# Substitutions in a minibinder against Oceanotoga thioredoxin

Target, thioredoxin from Oceanotoga: MNLKYFISENCGVCHAMEPKIKKIAEELKINFEVFEISKNKEISGQLLIFTVPVLILFNDNLEIKRWVRNFSMIELKKYLIDYKSYFI

Starting design, a 92-residue minibinder: GADYTVRIIRPKKDGKEFTIEVYEDASGRVALWPTGDDDDFAVFYDGDTPVYLPNVDLDTAVENTIRAVRAAFGDDVEITVTSEPRRRRLRQ

Co-folded model of the target and the binder:
């Protein structure tokens, strides 16, 4: 399982949410990667990133779910916990 | 095959529009070309370079594009999909 988080340098919401998402990922032992879209145009375009922030959950290179712009940390954490319990 | 244009019209007073062309290029690669003057899109796309989408057919790429736009902007955007035949080559 891994999380890919897409941002831009000028996005205040992106930067404010990043440490909160990182904390959740660390608590749940999920790999977490951050991508600046202007420096990662190929992957960002291939994943159809049309706004920021976007967080995508992958399992075995398959996109499971994405969260876009302003999303709840409580709902995010609940989804990730439920998803992990489904496999274990 | 057919070329597709996904047009996204935001419900703003300024009437700004962003266009995503999804097409199959001459070598058979599926490509995505976002263009437009909507500042929210222009922040992270320069509009001059296509993005090649590996391992996907054209119809699936269009469906995925529409889904991603809806995920990004919800019901606040109008999405129009048009399909146009690829330009015919002139035979001399």
């Amino acid at each position: 399982m891994n999380l890919k988080y897409f941002i831009s340098e000028n996005c205040g919401v992106c930067h404010a949410m990043e440490p909160k998402i990182k904390k959740i990922a660390e608590e749940l032992k999920i790999n977490f990667e951050v991508f600046e879209i202007s420096k990662n145009k190929e992957i960002s375009g291939q994943l159809l990133i049309f706004t920021v922030p976007v967080l995508i959950l992958f399992n075995d290179n398959l996109e499971i779910k994405r969260w876009v712009r302003n999303f709840s940390m409580i709902e995010l954490k609940k989804y990730l916990i439920d998803y992990k319990s489904y496999f274990i | 095959g057919a070329d597709y244009t996904v047009r996204i019209i935001r419900p703003k007073k300024d009437g700004k529009e962003f266009t995503i062309e999804v097409y199959e290029d001459a070598s058979g690669r599926v490509a995505l070309w976002p263009t437009g003057d909507d500042d929210d899109f222009a922040v992270f796309y320069d509009g001059d370079t296509p993005v090649y989408l590996p391992n996907v057919d054209l119809d699936t790429a269009v469906e995925n594009t529409i889904r991603a736009v809806r995920a990004a902007f919800g019901d606040d955007v109008e999405i129009t999909v048009t399909s146009e035949p690829r330009r015919r080559r002139l035979r001399q």

The target site comprises helical residues I37, K41, E42, S44, G45 and Q46, a largely hydrophobic loop running from L48 to V52, and nearby R66, V68 and R69. In the starting design, binder residues I20, F41, F44, Y45, T65, A68 and V69 gather around target F50, while binder residues 51 to 54 lie against target Q46. All structures here are computed, and every binding outcome is inferred from them without any measurement.

Substitutions always refer to the binder. Each mutant is made from the best design so far and compared with it.

## Mutant 1: P54N and F73L

Predicted binding is weaker with P54N and F73L together. In its loop, N54 keeps proline's packing on target Q46 and adds a backbone hydrogen bond, but binder L53 loses contact with Q46. In the helix, F73 rests on target T51, whereas L73 only grazes target R69. Either substitution could be responsible, and neither is kept.

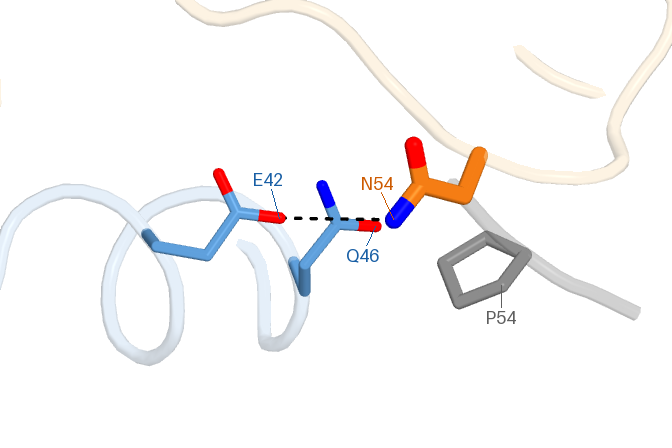
P54N beside target E42 and Q46, with the old side chain in gray, the new one in orange and target residues in blue. The close-ups each come from a single predicted structure, whose polar contacts are dashed; the discussion ignores those that don't recur across predictions.

## Mutant 2: F44D

F44D increases predicted affinity. The loop phenylalanine packs on target I37, I49, F50 and T51, while the aspartate has no steady target contact. Binder F41 and Y45 also leave target F50, but F18 and P34 now reach it, and L32 meets target G45. Removing the bulky ring may let the surrounding residues settle into a better fit. This mutant becomes the best design so far.

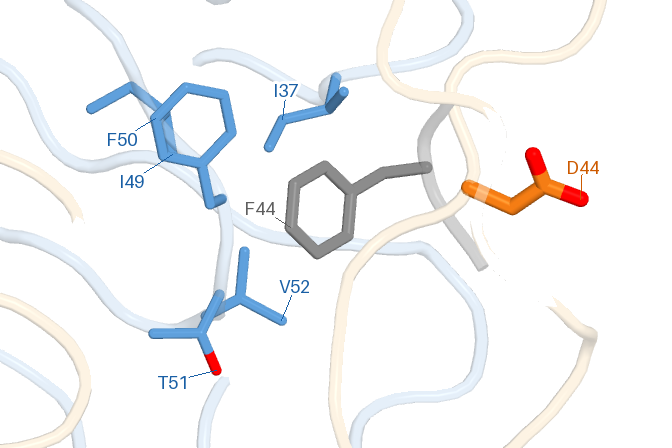
F44D with target I37, I49, F50, T51 and V52.

## Mutant 3: Y23R

With Y23R, the design is much less likely to bind, by the model. Neither residue at this second-strand position touches the target steadily. Yet binder F18 and P34 lose target F50 and L32 loses target G45, while D40 gains a backbone hydrogen bond to target T51. The effect seems indirect, perhaps because tyrosine supports the sheet that presents those side chains. Y23 stays.

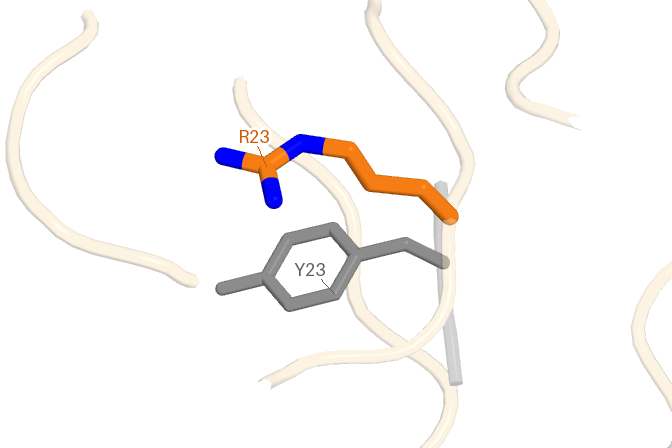
Y23R, with no target residue close enough to be drawn.

## Mutant 4: V43A and A68E

Combining V43A with A68E is predicted to destabilize the complex greatly, and no reliable binding arrangement emerges. In the best design so far, loop residue V43 packs on target I37, F50, T51 and V52 and forms a backbone-to-backbone hydrogen bond with F50. Helix residue A68 touches target L48 and F50. Alanine would remove nonpolar bulk and glutamate would put charge against a hydrophobic patch, but their effects cannot be separated. Both are dropped.

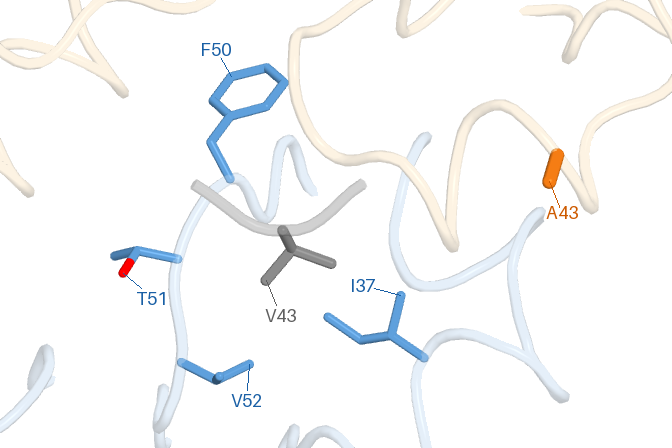
V43A laid onto the earlier design's pose, with target I37, F50, T51 and V52.

## Mutant 5: F73M

Predicted affinity decreases sharply with F73M. The helix phenylalanine now lies against both F50 and T51 of the target, and methionine holds neither. Binder Y45 gains packing on target I49 but loses its hydrogen bond to the backbone of target G45, which binder L32 also leaves. A flexible nonpolar chain appears to be a poor replacement for the flat ring, so F73 is retained.

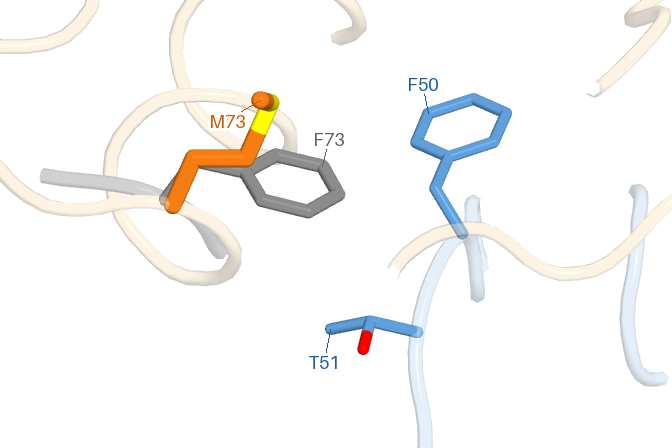
F73M with target F50 and T51.

## Mutant 6: I20E

I20E makes predicted binding much weaker. Glutamate on the second strand still touches target F50, as isoleucine does, but burying a carboxylate beside that ring is probably costly. Binder P34 loses F50, and both L32's packing and Y45's hydrogen bond at target G45 disappear. The substitution is discarded.

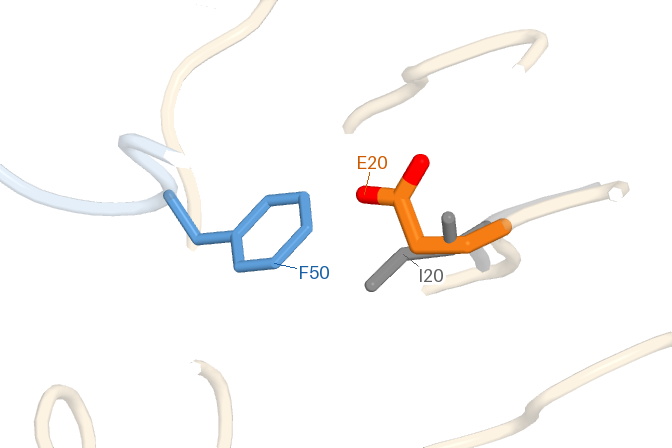
I20E next to target F50.

## Mutant 7: P34F

The P34F mutant is less likely to bind, by the model. Both side chains pack on target F50 from the third strand, so the larger ring finds no new partner. Binder L32 again loses target G45, and Y45 loses its hydrogen bond there. Phenylalanine may crowd a space that compact proline already fills, and P34 stays.

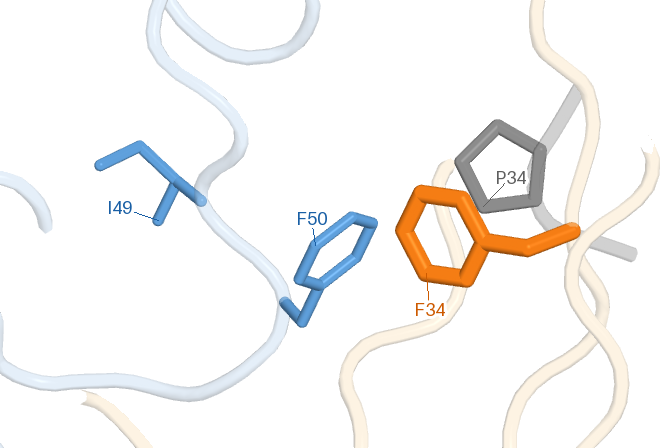
P34F with target I49 and F50.

## Mutant 8: Y45D and Y52E

Together, Y45D and Y52E cause a large decrease in predicted affinity. The loop tyrosine Y45 packs on target I37, K41, S44 and G45 and hydrogen-bonds to the backbone of S44, G45 and I49. Aspartate keeps none of this, whereas E52 on the fourth strand preserves the backbone hydrogen bond to target Q46.

The binder shifts: A72 gains target T51, but F18 and V43's backbone bond lose target F50, and L32 loses target G45. The contacts point to position 45, though the pair does not isolate it. Neither substitution is carried forward.

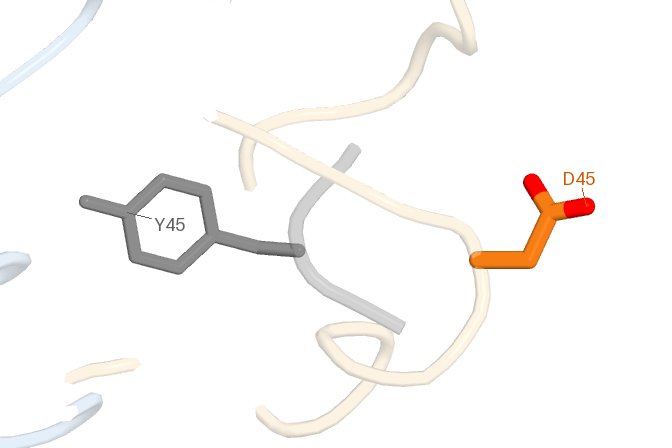
Y45D with the old binder laid onto the new pose, and no target residue close enough to be drawn.

## Mutant 9: L32Y

L32Y is predicted to destabilize the complex. Tyrosine on the third strand keeps leucine's contacts with target G45 and F50, reaches target L48 and hydrogen-bonds to the G45 backbone. However, binder F18 and P34 lose F50, and Y45 loses target K41. The larger residue seems to gain contacts at its neighbors' expense, and L32 is kept.

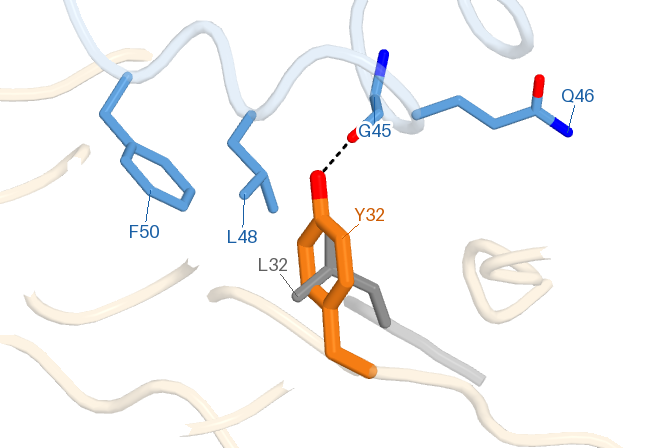
L32Y with target G45, Q46, L48 and F50.

## Mutant 10: I8V and A71E

Predicted binding is stronger with I8V and A71E. Position 8, on the first strand, has no steady target contact before or after. In the helix, A71 only brushes target V68, while the longer E71 packs on target R66. Their opposite charges may help, although no salt bridge is seen and I8V could contribute indirectly. Both substitutions join F44D in the best design so far.

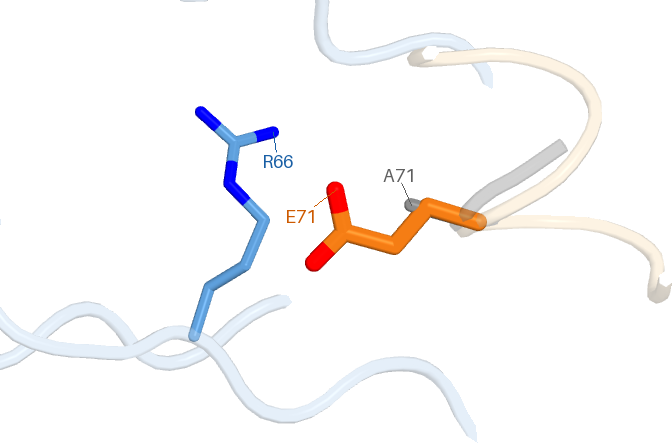
A71E beside target R66.

## Mutant 11: Y45N and V51A

The pair Y45N and V51A leaves the design far less likely to bind, by the model. Asparagine can form hydrogen bonds but retains none of tyrosine's contacts, probably for lack of reach. A51 on the fourth strand still touches target G45, as valine does. Binder D46 gains a salt bridge with target K41, but L32 loses G45, and the backbone bonds from binder F41 to target T51 and from binder V43 to target F50 disappear. The pair is dropped.

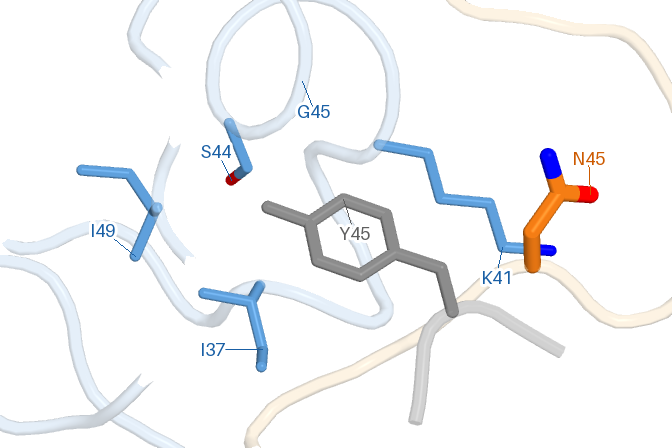
Y45N with target I37, K41, S44, G45 and I49.

## Mutant 12: E63R

Predicted affinity is essentially unchanged by E63R. Neither side chain at this helix position makes steady contact with the target, which may be why reversing the charge matters so little. E63 is retained.

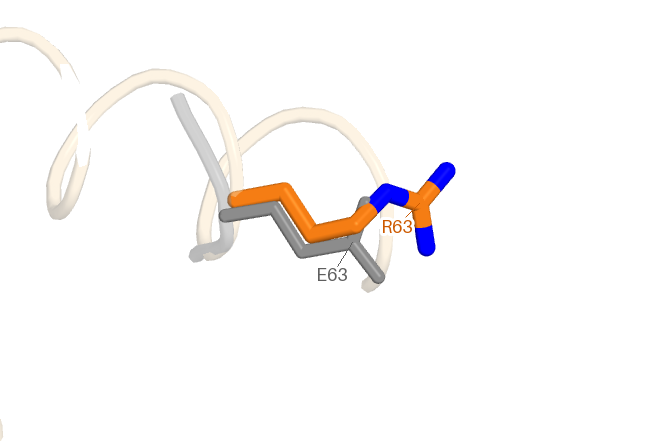
E63R, with no target residue near enough to be shown.

## Mutant 13: A72H

A72H weakens predicted binding. The helix alanine has only marginal contact with target T51, V68 and R69. Histidine packs on target I49, F50, T51 and V68, and hydrogen-bonds to R66 and the backbone of L48 and F50. These gains do not explain the outcome, though burying a polar ring may carry a cost. A72 stays.

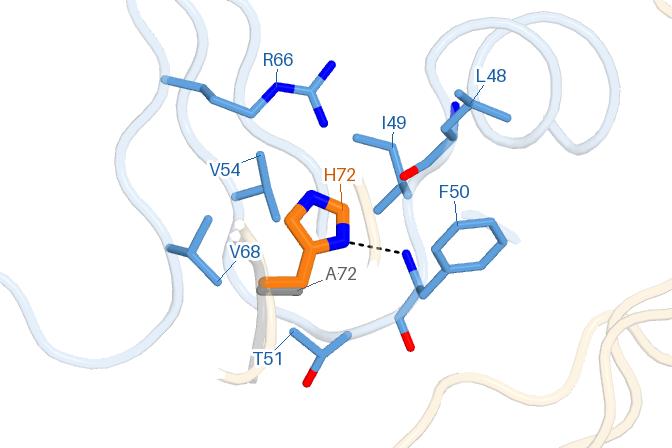
A72H among target L48, I49, F50, T51, V54, R66 and V68.

## Mutant 14: F73S

F73S is predicted to destabilize the complex severely. Small, polar serine gives up the ring's packing on target F50 and T51. Binder A72 and D40 pick up contacts with T51, but F41 loses its backbone bond there, P34 loses F50 and L32 loses target G45. As with methionine, removing the ring seems to disturb the wider interface. The mutant is set aside.

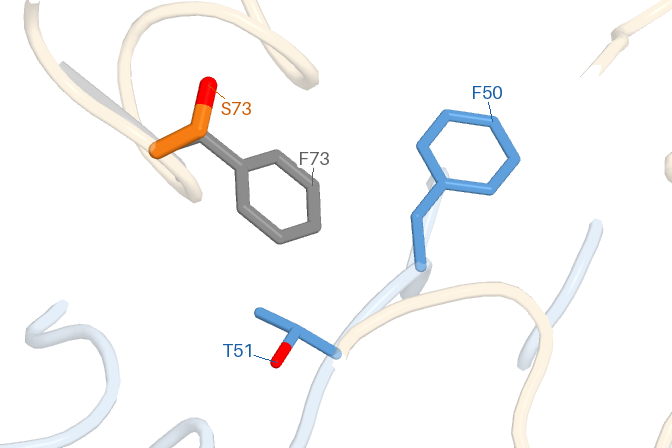
F73S with target F50 and T51.

## Mutant 15: Y45M

Y45M alone makes predicted binding far weaker. Methionine has no steady target contact, replacing neither tyrosine's packing on the target helix nor its hydrogen bonds. Binder A72 gains target T51, while L32, P34 and F41 lose their contacts with target G45, F50 and T51, respectively. Aspartate and asparagine also lose contact here, suggesting that the position needs tyrosine's combination of ring and hydroxyl. Y45 is kept.

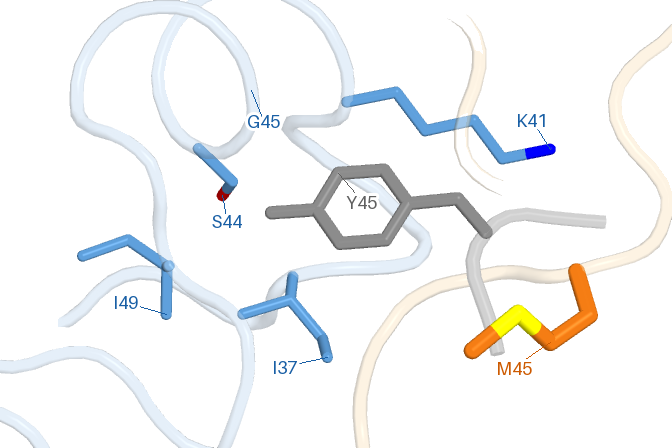
Y45M with target I37, K41, S44, G45 and I49.

## Mutant 16: F73R

With F73R, predicted affinity decreases steeply. Arginine loses the packing on target F50 and T51 and brings a positive charge close to target R69. Binder F41 and A72 move onto F50, and A72 onto T51, but F18 and P34 leave F50 and F41 loses its backbone bond to T51. Repulsion may add to the harm, although the missing ring is what all the replacements here share. F73 stays.

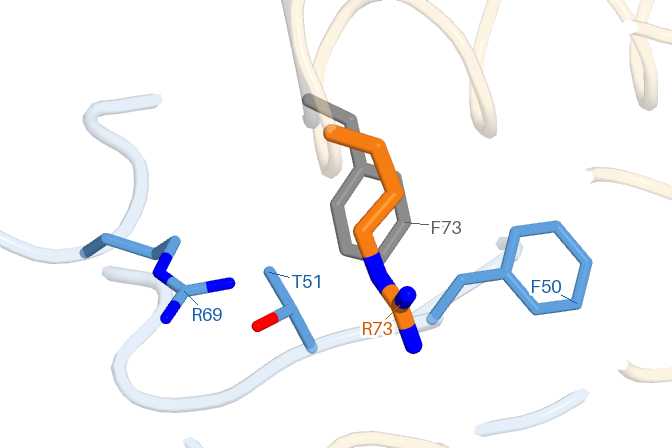
F73R with target F50, T51 and R69.

## Mutant 17: V51L

By the model, V51L is much less likely to bind. Leucine keeps valine's contact with target G45 and extends to target K41, but binder L32 loses G45. Glycine allows a close approach to the target helix, and a longer side chain may hold the sheet away from it. That is a tentative explanation for so large an effect. V51 is retained.

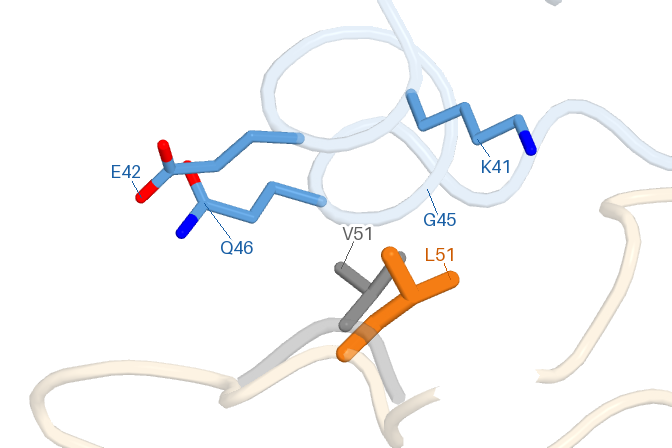
V51L with target K41, E42, G45 and Q46.

## Mutant 18: D46L and T65D

Predicted binding is much weaker with D46L and T65D, and the binder sits differently on the target. Loop residue D46 makes a backbone hydrogen bond to target K41, whereas L46 has no steady contact. In the helix, T65 packs on target F50, while D65 forms a salt bridge with target R69. That bridge apparently cannot compensate for the original arrangement, and the loss cannot be assigned to one substitution. Both are discarded.

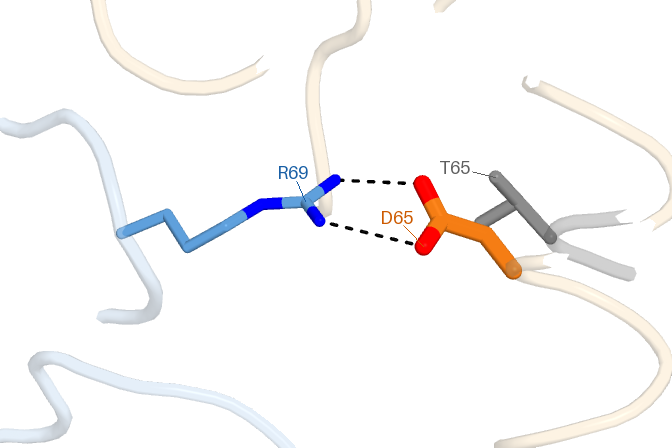
T65D with target R69, the old binder laid onto the new pose.

## The final design

The best design overall is mutant 10, which carries I8V, F44D and A71E. Its predicted binding is far stronger than that of the starting design, and its interface is modelled with confidence.

Final sequence: GADYTVRVIRPKKDGKEFTIEVYEDASGRVALWPTGDDDDFAVDYDGDTPVYLPNVDLDTAVENTIRAVREAFGDDVEITVTSEPRRRRLRQ

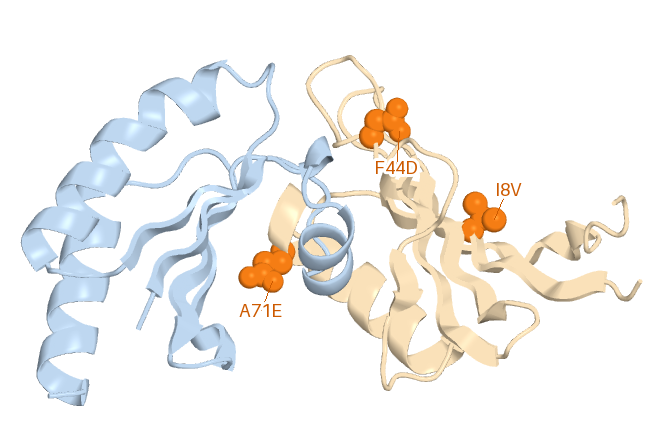
The final complex, with the target in pale blue, the binder in pale orange and the side chains that differ from the start as orange spheres.

## What this target wants from a binder

The predictions favor a close-fitting, mostly nonpolar pocket around target F50, formed by binder F18, I20, L32, P34, V43, T65, A68, V69 and F73. Position 73 does best with phenylalanine and position 20 with isoleucine rather than a charged residue, while leucine at 32 and proline at 34 outperform larger aromatics. In the adjoining loop, aspartate is favored over phenylalanine at 44, even though it makes no steady contact.

Along the target helix, the predictions favor tyrosine at binder position 45, where it can both pack and hydrogen-bond to the backbone, and a compact valine at 51 against target G45. Backbone hydrogen bonds from binder F41, V43, D46 and Y52 complete the fit. At the edge, glutamate at 71 suits target R66, though it was tested only alongside I8V.

The predictions disfavor charge against target F50, positive charge at binder position 73, extra bulk at 32, 34, 51 or 72, and arginine in place of Y23 despite its lack of target contact. An added hydrogen bond or salt bridge does not by itself raise predicted affinity, and preserving the fit around target F50 and G45 appears to matter more.